Redesigning a nanobody against ribosomal protein bL21

Target, large ribosomal subunit protein bL21 from the FCB group: MYAIVEIAGQQFKVEKDQNLFVHRLNAHNEGESLSFDKVLLVDNGGNVKVGTPTVEGAKVTATVLEHLKGDKVIVFKKKRRKGYQKQNGHRQQFTKIKIDGITA

Starting nanobody (VHH, 125 residues): QVQLQESGGGLVQAGGSLRLSCAASGRTDGMYMRGWFRKAPGKEREFVAAIFPNFGEIYYADSVKGRFAFSRDNAKNTVYLQMNSLKPEDTAVYYCVAQTFSYTSSGETTFTDYWGQGTQVTVSS

The two are predicted to dock like this:
């Protein structure tokens, strides 16, 4: 059983016990249980339900495992007297979650 | 914002074939799904076939697997449904659908679906 779900502006194909890296979920702490209701598709053993636009009553439950930063992107520097910035801070922030289940 | 134009419906004998087309125009930003649904008299609208382009897979309802083939022409922004081995129970109004997302001013994702006018498919025994 799997679902397509929107999390933090992106769509993911998910199934139970899967770990995902999504954009940082700033409002939620490590260990917190979450429920995502923007479910676009559910496939249960070949029985496909597609939302109009979301699948009514479907939810994906997950647990926040960890908040992370991605690797630093190295870019060429542009110096100015006052506004000098080392452009090494373009790190995407992620949250690792575990999919606990899909309710359809 | 999105306009869908369906064509290709009609009357066909059981075992026959039809090809439906659905051209999309207008603002297609954020489109994440193209698909087909159908509504038979006395029944709720049911899913037939769809693609989610970001995943590349085509999804079918069990009742049409092996008989219907979904395809698309990205240059024409058009999707097709090739319907083979038609049965009387395939009789319905067929709707194409496009689903889009956008962000509200508060940054939340809002989903919108757009539907064509429908095209009648009638399968006689």
């Amino acid at each position: 059983m799997y679902a397509i779900v929107e999390i933090a502006g992106q769509q993911f194909k998910v199934e139970k016990d899967q770990n995902l890296f999504v954009h940082r979920l700033n409002a939620h702490n490590e260990g917190e249980s979450l429920s995502f209701d923007k479910v676009l598709l559910v496939d249960n053993g070949g029985n496909v339900k597609v939302g109009t636009p979301t699948v009514e009553g479907a939810k994906v439950t997950a647990t926040v495992l960890e908040h992370l930063k991605g690797d630093k992107v190295i870019v060429f520097k542009k110096k100015r007297r006052k506004g000098y910035q080392k452009q090494n801070g373009h790190r995407q922030q992620f949250t690792k979650i575990k999919i606990d289940g899909i309710t359809a | 914002q999105v306009q869908l134009q369906e064509s290709g419906g009609g009357l066909v004998q059981a075992g026959g074939s039809l090809r439906l087309s659905c051209a999309a125009s207008g603002r297609t930003d954020g489109m994440y799904m193209r698909g087909w649904f159908r509504k038979a008299p006395g029944k709720e609208r049911e899913f037939v076939a769809a693609i989610f382009p970001n995943f590349g897979e085509i999804y079918y309802a069990d009742s049409v697997k092996g008989r219907f083939a979904f395809s698309r022409d990205n240059a024409k922004n058009t999707v097709y449904l090739q319907m083979n081995s038609l049965k009387p129970e395939d009789t319905a109004v067929y709707y194409c659908v496009a689903q889009t997302f956008s962000y509200t001013s508060s940054g939340e994702t809002t989903f919108t679906d757009y539907w064509g006018q429908g095209t009648q498919v009638t399968v006689s025994s």

The site combines nonpolar strand residues of the target (I4, L40, L41, V48, V50) with a loop running from G51 to T54, alongside polar E6, Q11, K13 and K38. Initially, the nanobody's CDR2 and framework aromatics cover the nonpolar patch, while CDR3 reaches that loop and target E6.

Numbering is sequential along each chain, not by an antibody scheme. Every structure and binding verdict here comes from computation, and none from experiment. Each design modifies the incumbent, meaning the best design so far.

1. F52M and Y59L together rank far lower than the start. In CDR2, F52 lies against target I4, L40, L41 and V50, and Y59 against target Y2, I4 and L41. Both replacements are hydrophobic but lack the flat ring, which may matter here. The variant has no reliable modelled placement, so its contacts are unknown.

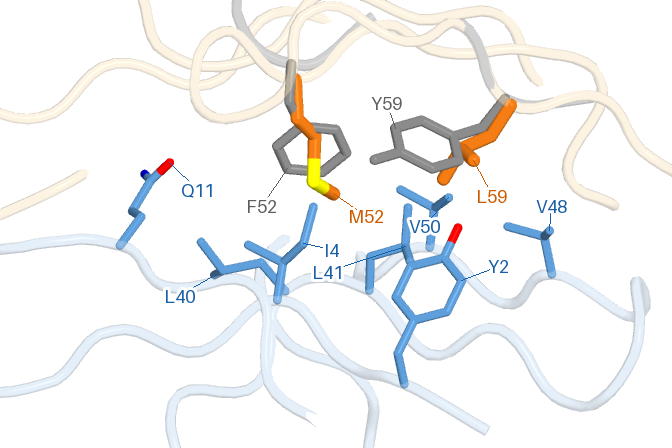
F52M and Y59L overlaid on the earlier pose near target Y2, I4 and L41, with old side chains gray, new ones orange and target residues blue. Here and below, any dashes link polar atoms that lie close in one sampled model; the text counts only contacts that most of the models share.

2. Y32G, F52N and Y59D are predicted to be very harmful. Glycine removes the CDR1 ring that meets target Q11 and L40, while asparagine and aspartate offer polar groups to a greasy surface. That is a plausible mismatch, though no dependable pose emerges to confirm it.

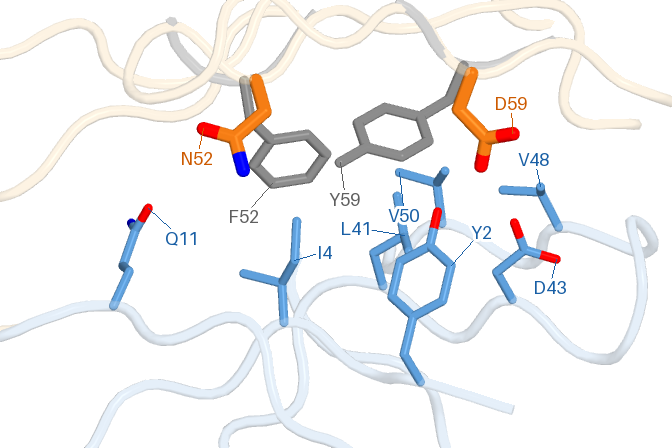
Y59D and F52N overlaid on the earlier pose near target Y2, I4, L41 and V50.

3. With F52S and F55W, the design ranks much lower. Serine is too short to cover what F52 covers, and tryptophan may not fit where CDR2's F55 meets target I4, Q11, F12 and K13. The binding geometry is uncertain, and either change could be responsible.

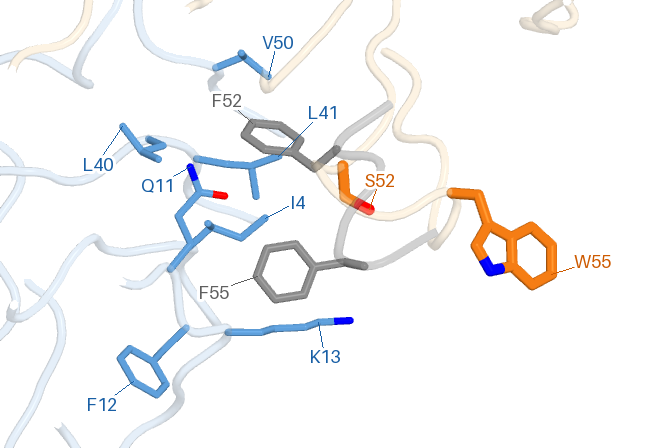
F55W and F52S overlaid on the earlier pose near target I4, F12, K13 and L40.

4. The combination F52V, F55I and T109R is predicted to bind far more weakly. Both phenylalanines become shorter, branched residues. CDR3 also loses the threonine that hydrogen-bonds to target E6 and, through its backbone, to target K38. Arginine could in principle pair with that glutamate, but the complex is too uncertain to tell.

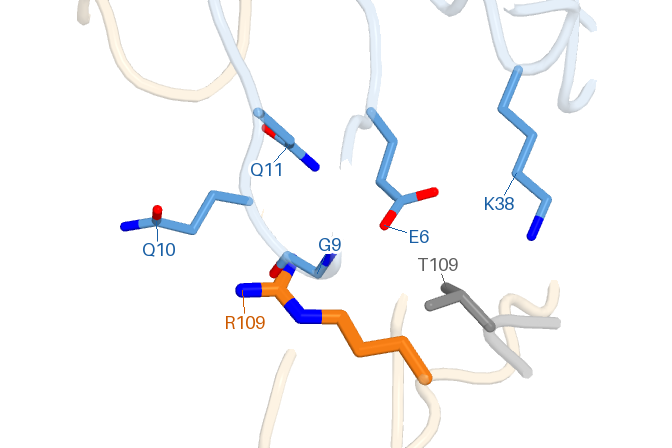
T109R overlaid on the earlier pose near target E6, Q11 and K38.

5. Y32H, E57K and D113E rank lower. E57 in CDR2 forms a salt bridge with target K13, so lysine would probably bring repulsion instead. The other changes alter CDR1's contact with target Q11 and L40 and CDR3's with target T52 and P53. Without a trustworthy pose, their effects remain unclear.

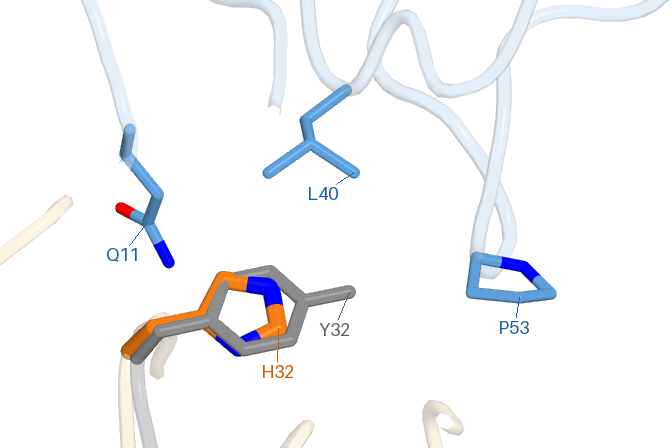
Y32H beside target Q11, L40 and P53.

6. A design carrying M33I, F52S and Q99E ranks far lower. M33 in CDR1 only grazes target V50, but Q99 in CDR3 hydrogen-bonds to the backbone of target G51, and glutamate lacks its amide donor. Position 52 again loses its ring. The placement is unresolved, and the start remains the incumbent.

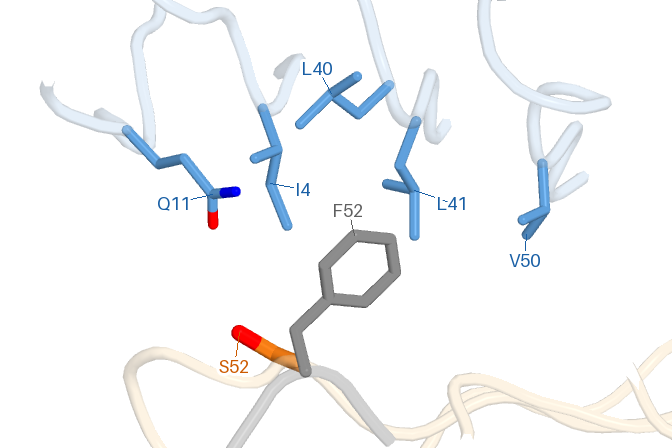
F52S overlaid on the earlier pose near target I4, L40, L41 and V50.

7. Q99N and T112S, both in CDR3, are predicted to bind far more tightly. The shorter amide keeps the hydrogen bond to target G51 and the contact with target P53, which S112 now brushes. Binder Y32 gains a hydrogen bond to the backbone of target P53 and binder M33 settles against target V50, although T109 loses its hydrogen bond to target E6. Smaller side chains may let the loop seat better. Both changes enter the incumbent.

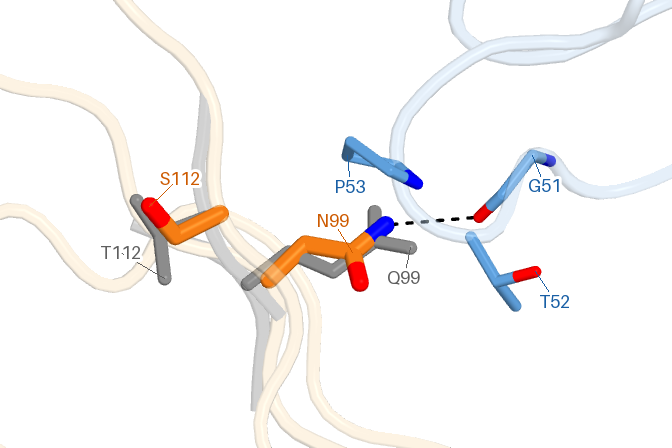
Q99N and T112S beside target G51, T52 and P53.

8. Adding N54R, F111L and D113A ranks higher. In CDR2, arginine turns a glancing contact with target Q11 into a hydrogen bond to its backbone. In CDR3, L111 keeps target K38 and P53 but leaves E6 and L40, and A113 keeps only target T52. Binder Y32 loses its new hydrogen bond, and framework F37 leaves target V50. With so many losses, the contacts explain the gain poorly, though shedding a charge beside target P53 might help. All three are carried forward.

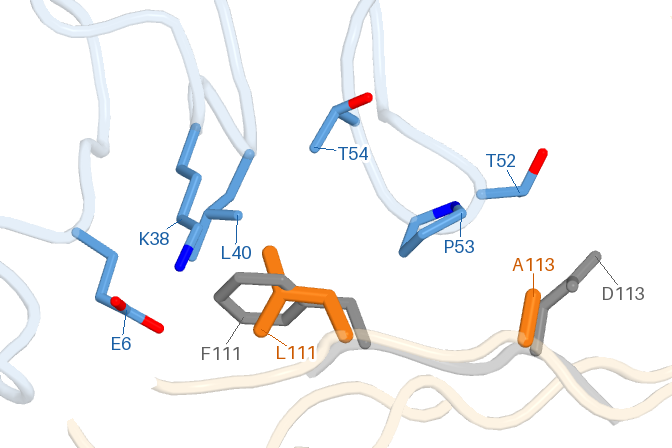
F111L and D113A beside target E6, K38, L40, T52 and P53.

9. F52M with T109L is predicted to be harmless. Methionine still reaches target I4, L40 and L41, missing only V50. Leucine touches target E6 but gives up the incumbent threonine's hydrogen bonds to target E6 and K38. The first design's drop may therefore reflect Y59L or a less forgiving starting interface. With no gain, neither change is kept.

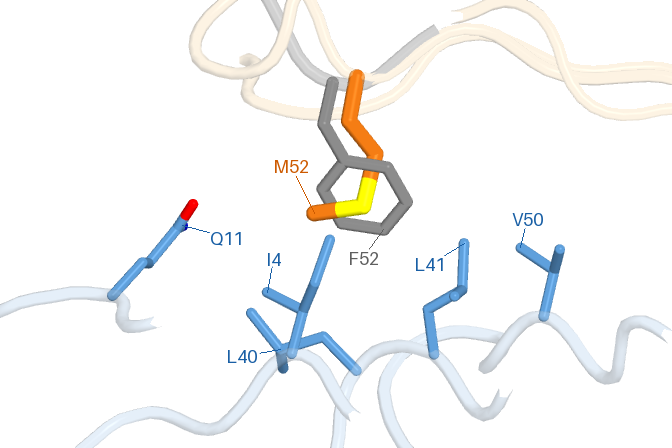
F52M beside target I4, L40, L41 and V50.

10. For A50I, F52L and F55E, predicted binding is much weaker. CDR2's I50 makes fuller contact with target V50, as does binder F37, and Y59 gains a hydrogen bond to target Y2. However, L52 only skims target I4, and E55 finds no lasting partner. Uncovering the nonpolar patch probably outweighs the additions.

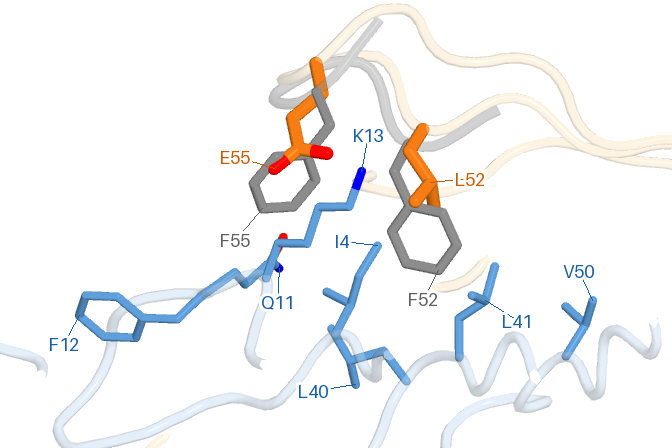
F52L and F55E beside target I4, F12, K13, L40 and L41.

11. F101M, Y103I and E108K, all in CDR3, are predicted to be helpful. F101 has no stable target contact and Y103 merely grazes target G9, whereas both replacements rest against that glycine. Binder R54 also lies closer along target Q11. Aliphatic side chains may nestle more easily against the exposed backbone at G9. Position 108 stays clear of the target, so any charge effect is unresolved. This becomes the incumbent.

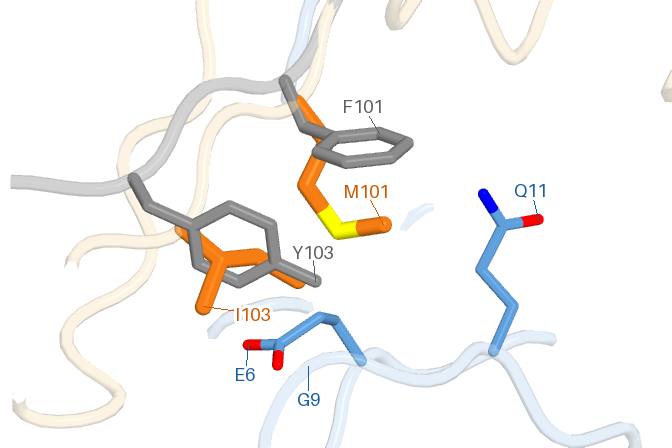
F101M and Y103I beside target E6, G9 and Q11.

12. R54L, F55D and A113I rank lower. Leucine trades the hydrogen bond to target Q11 for contact with target I4, Q11 and F12, while D55 replaces the ring's broad coverage with a salt bridge to target K13. I113 keeps contact with target T52 and P53, but binder M101 leaves target G9. The new ion pair seems poor compensation for the phenylalanine.

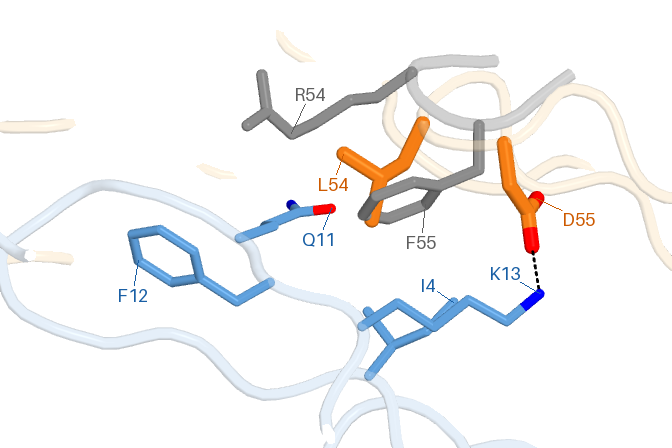
F55D and R54L beside target I4, Q11, F12 and K13.

13. With Y32H, R54Q and L111T, the nanobody is predicted to bind more weakly. Histidine still meets target Q11 and L40 but lacks the hydrogen bond that the incumbent's Y32 has regained with target P53. Q54 keeps the backbone bond to target Q11 with less surface contact. T111 hydrogen-bonds to target E6 but leaves target K38. Lost packing may outweigh the new polar contacts, which include one from binder N99 to target P53.

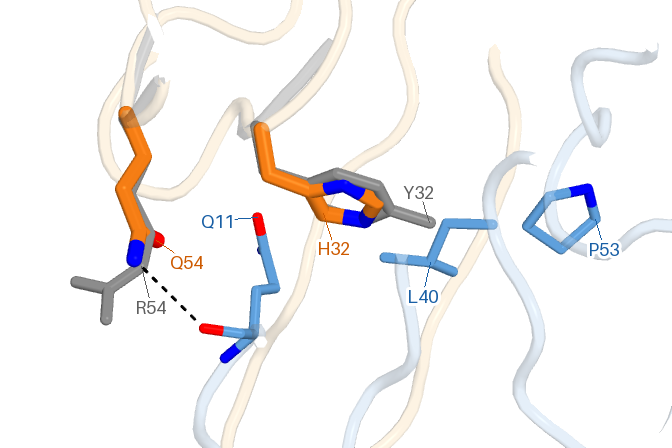
Y32H and R54Q beside target Q11, L40 and P53.

14. R54E and E57D leave the ranking about level. E54 still hydrogen-bonds to target Q11, D57 preserves the salt bridge with target K13, and binder Y59 adds a hydrogen bond to target Y2. Position 54 apparently needs no positive charge, and a shorter acid seems adequate at 57. The incumbent stays.

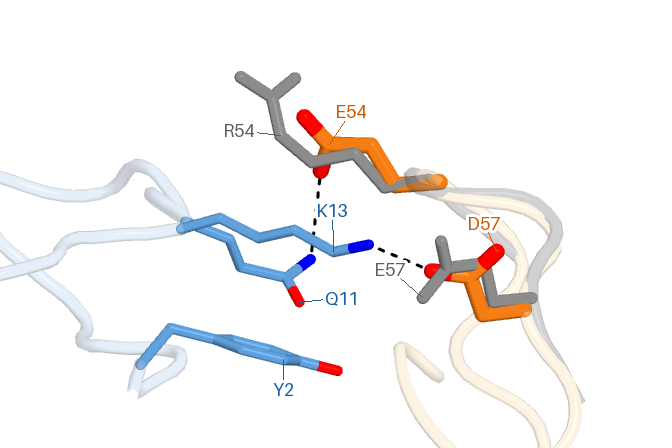
R54E and E57D beside target Y2, Q11 and K13.

15. R54N and S112Y are predicted to be harmless. The restored asparagine makes no consistent target contact, and tyrosine brushes target P53 much as serine does. This suggests that the arginine's hydrogen bond contributes little, so the gain in design 8 may owe more to CDR3. Neither change is adopted.

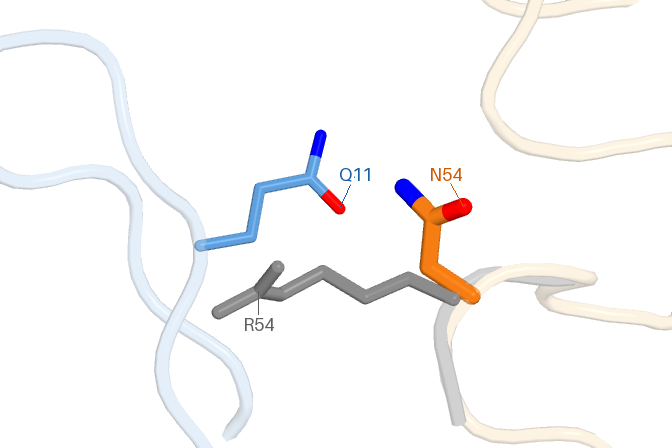
R54N beside target Q11.

16. Pairing E57D with L111G ranks lower. The salt bridge with target K13 survives, but glycine leaves target K38 and scarcely reaches P53. Binder R54 and M101 also lose packing against target Q11 and G9, despite a hydrogen bond gained between framework K65 and target G46. Since design 14 tolerates E57D, the missing leucine is the likelier cause.

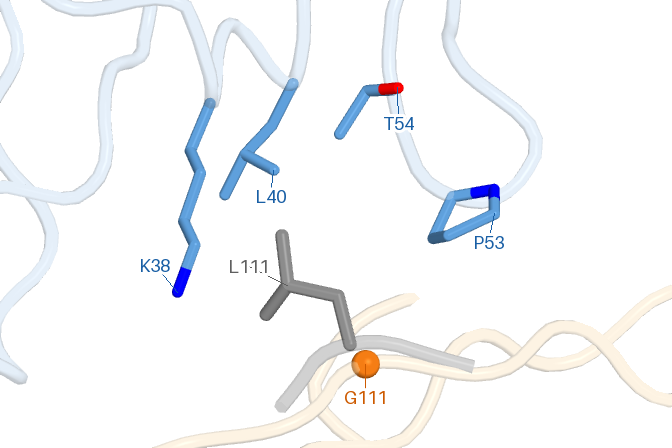
L111G beside target K38, L40, P53 and T54.

17. M31V, S102D and S112Y rank about the same as the incumbent. Positions 31 in CDR1 and 102 in CDR3 sit away from the target before and after, and Y112 again only skims target P53. Binder F37 regains target V50 without evident benefit. These peripheral changes are not retained.

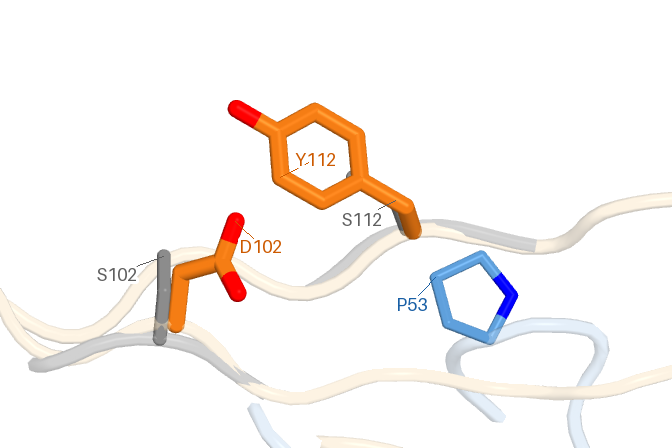
S112Y and S102D with target P53.

18. F52L, F55Y and E57W are predicted to be harmful. L52 retains just a trace of contact with target I4, and Y55 with target Q11. W57 lies against target I4 and K13 but cannot form the salt bridge. Binder R54 loses target Q11, and framework F47 loses target V48. CDR2 seems to seat poorly, though no single change can be blamed.

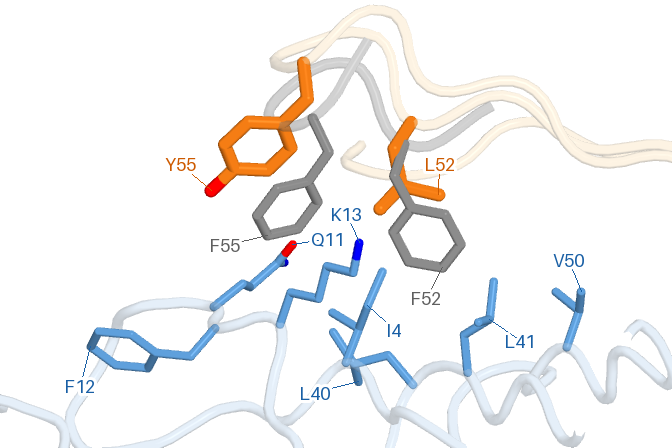
F52L and F55Y beside target I4, Q11, F12, L40 and L41.

Design 11 is the best overall, ranking far higher than the start with a confidently modelled interface. It carries N54R, Q99N, F101M, Y103I, E108K, F111L, T112S and D113A.

Final sequence: QVQLQESGGGLVQAGGSLRLSCAASGRTDGMYMRGWFRKAPGKEREFVAAIFPRFGEIYYADSVKGRFAFSRDNAKNTVYLQMNSLKPEDTAVYYCVANTMSITSSGKTTLSAYWGQGTQVTVSS

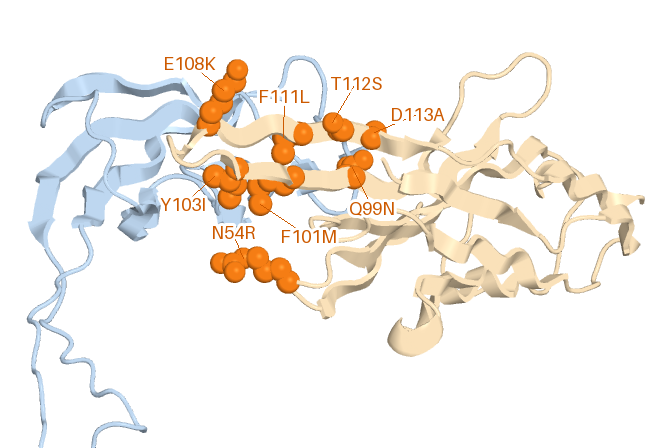
The whole final complex, with the target pale blue, the binder pale orange and side chains that differ from the start as orange spheres.

Against this target, the predictions favor broad hydrophobic coverage from CDR2. Keep binder F52 over target I4, L40, L41 and V50, and F55 over target I4 and Q11 to K13, supported by Y32, Y59 and framework F37, F47 and W115. Methionine can serve at 52 in the improved background. An acid at 57 suits target K13, while position 54 is permissive.

In CDR3, they favor a short amide at 99 for the backbone of target G51, aliphatic residues at 101 and 103 for target G9, leucine at 111 for target K38 and P53, and alanine at 113 beside target T52. These preferences come from grouped changes, so individual credit is uncertain. Avoid small or polar residues at 52, acids at 55, loss of the acid at 57, and glycine or threonine at 111, all of which appear only in lower-ranking designs.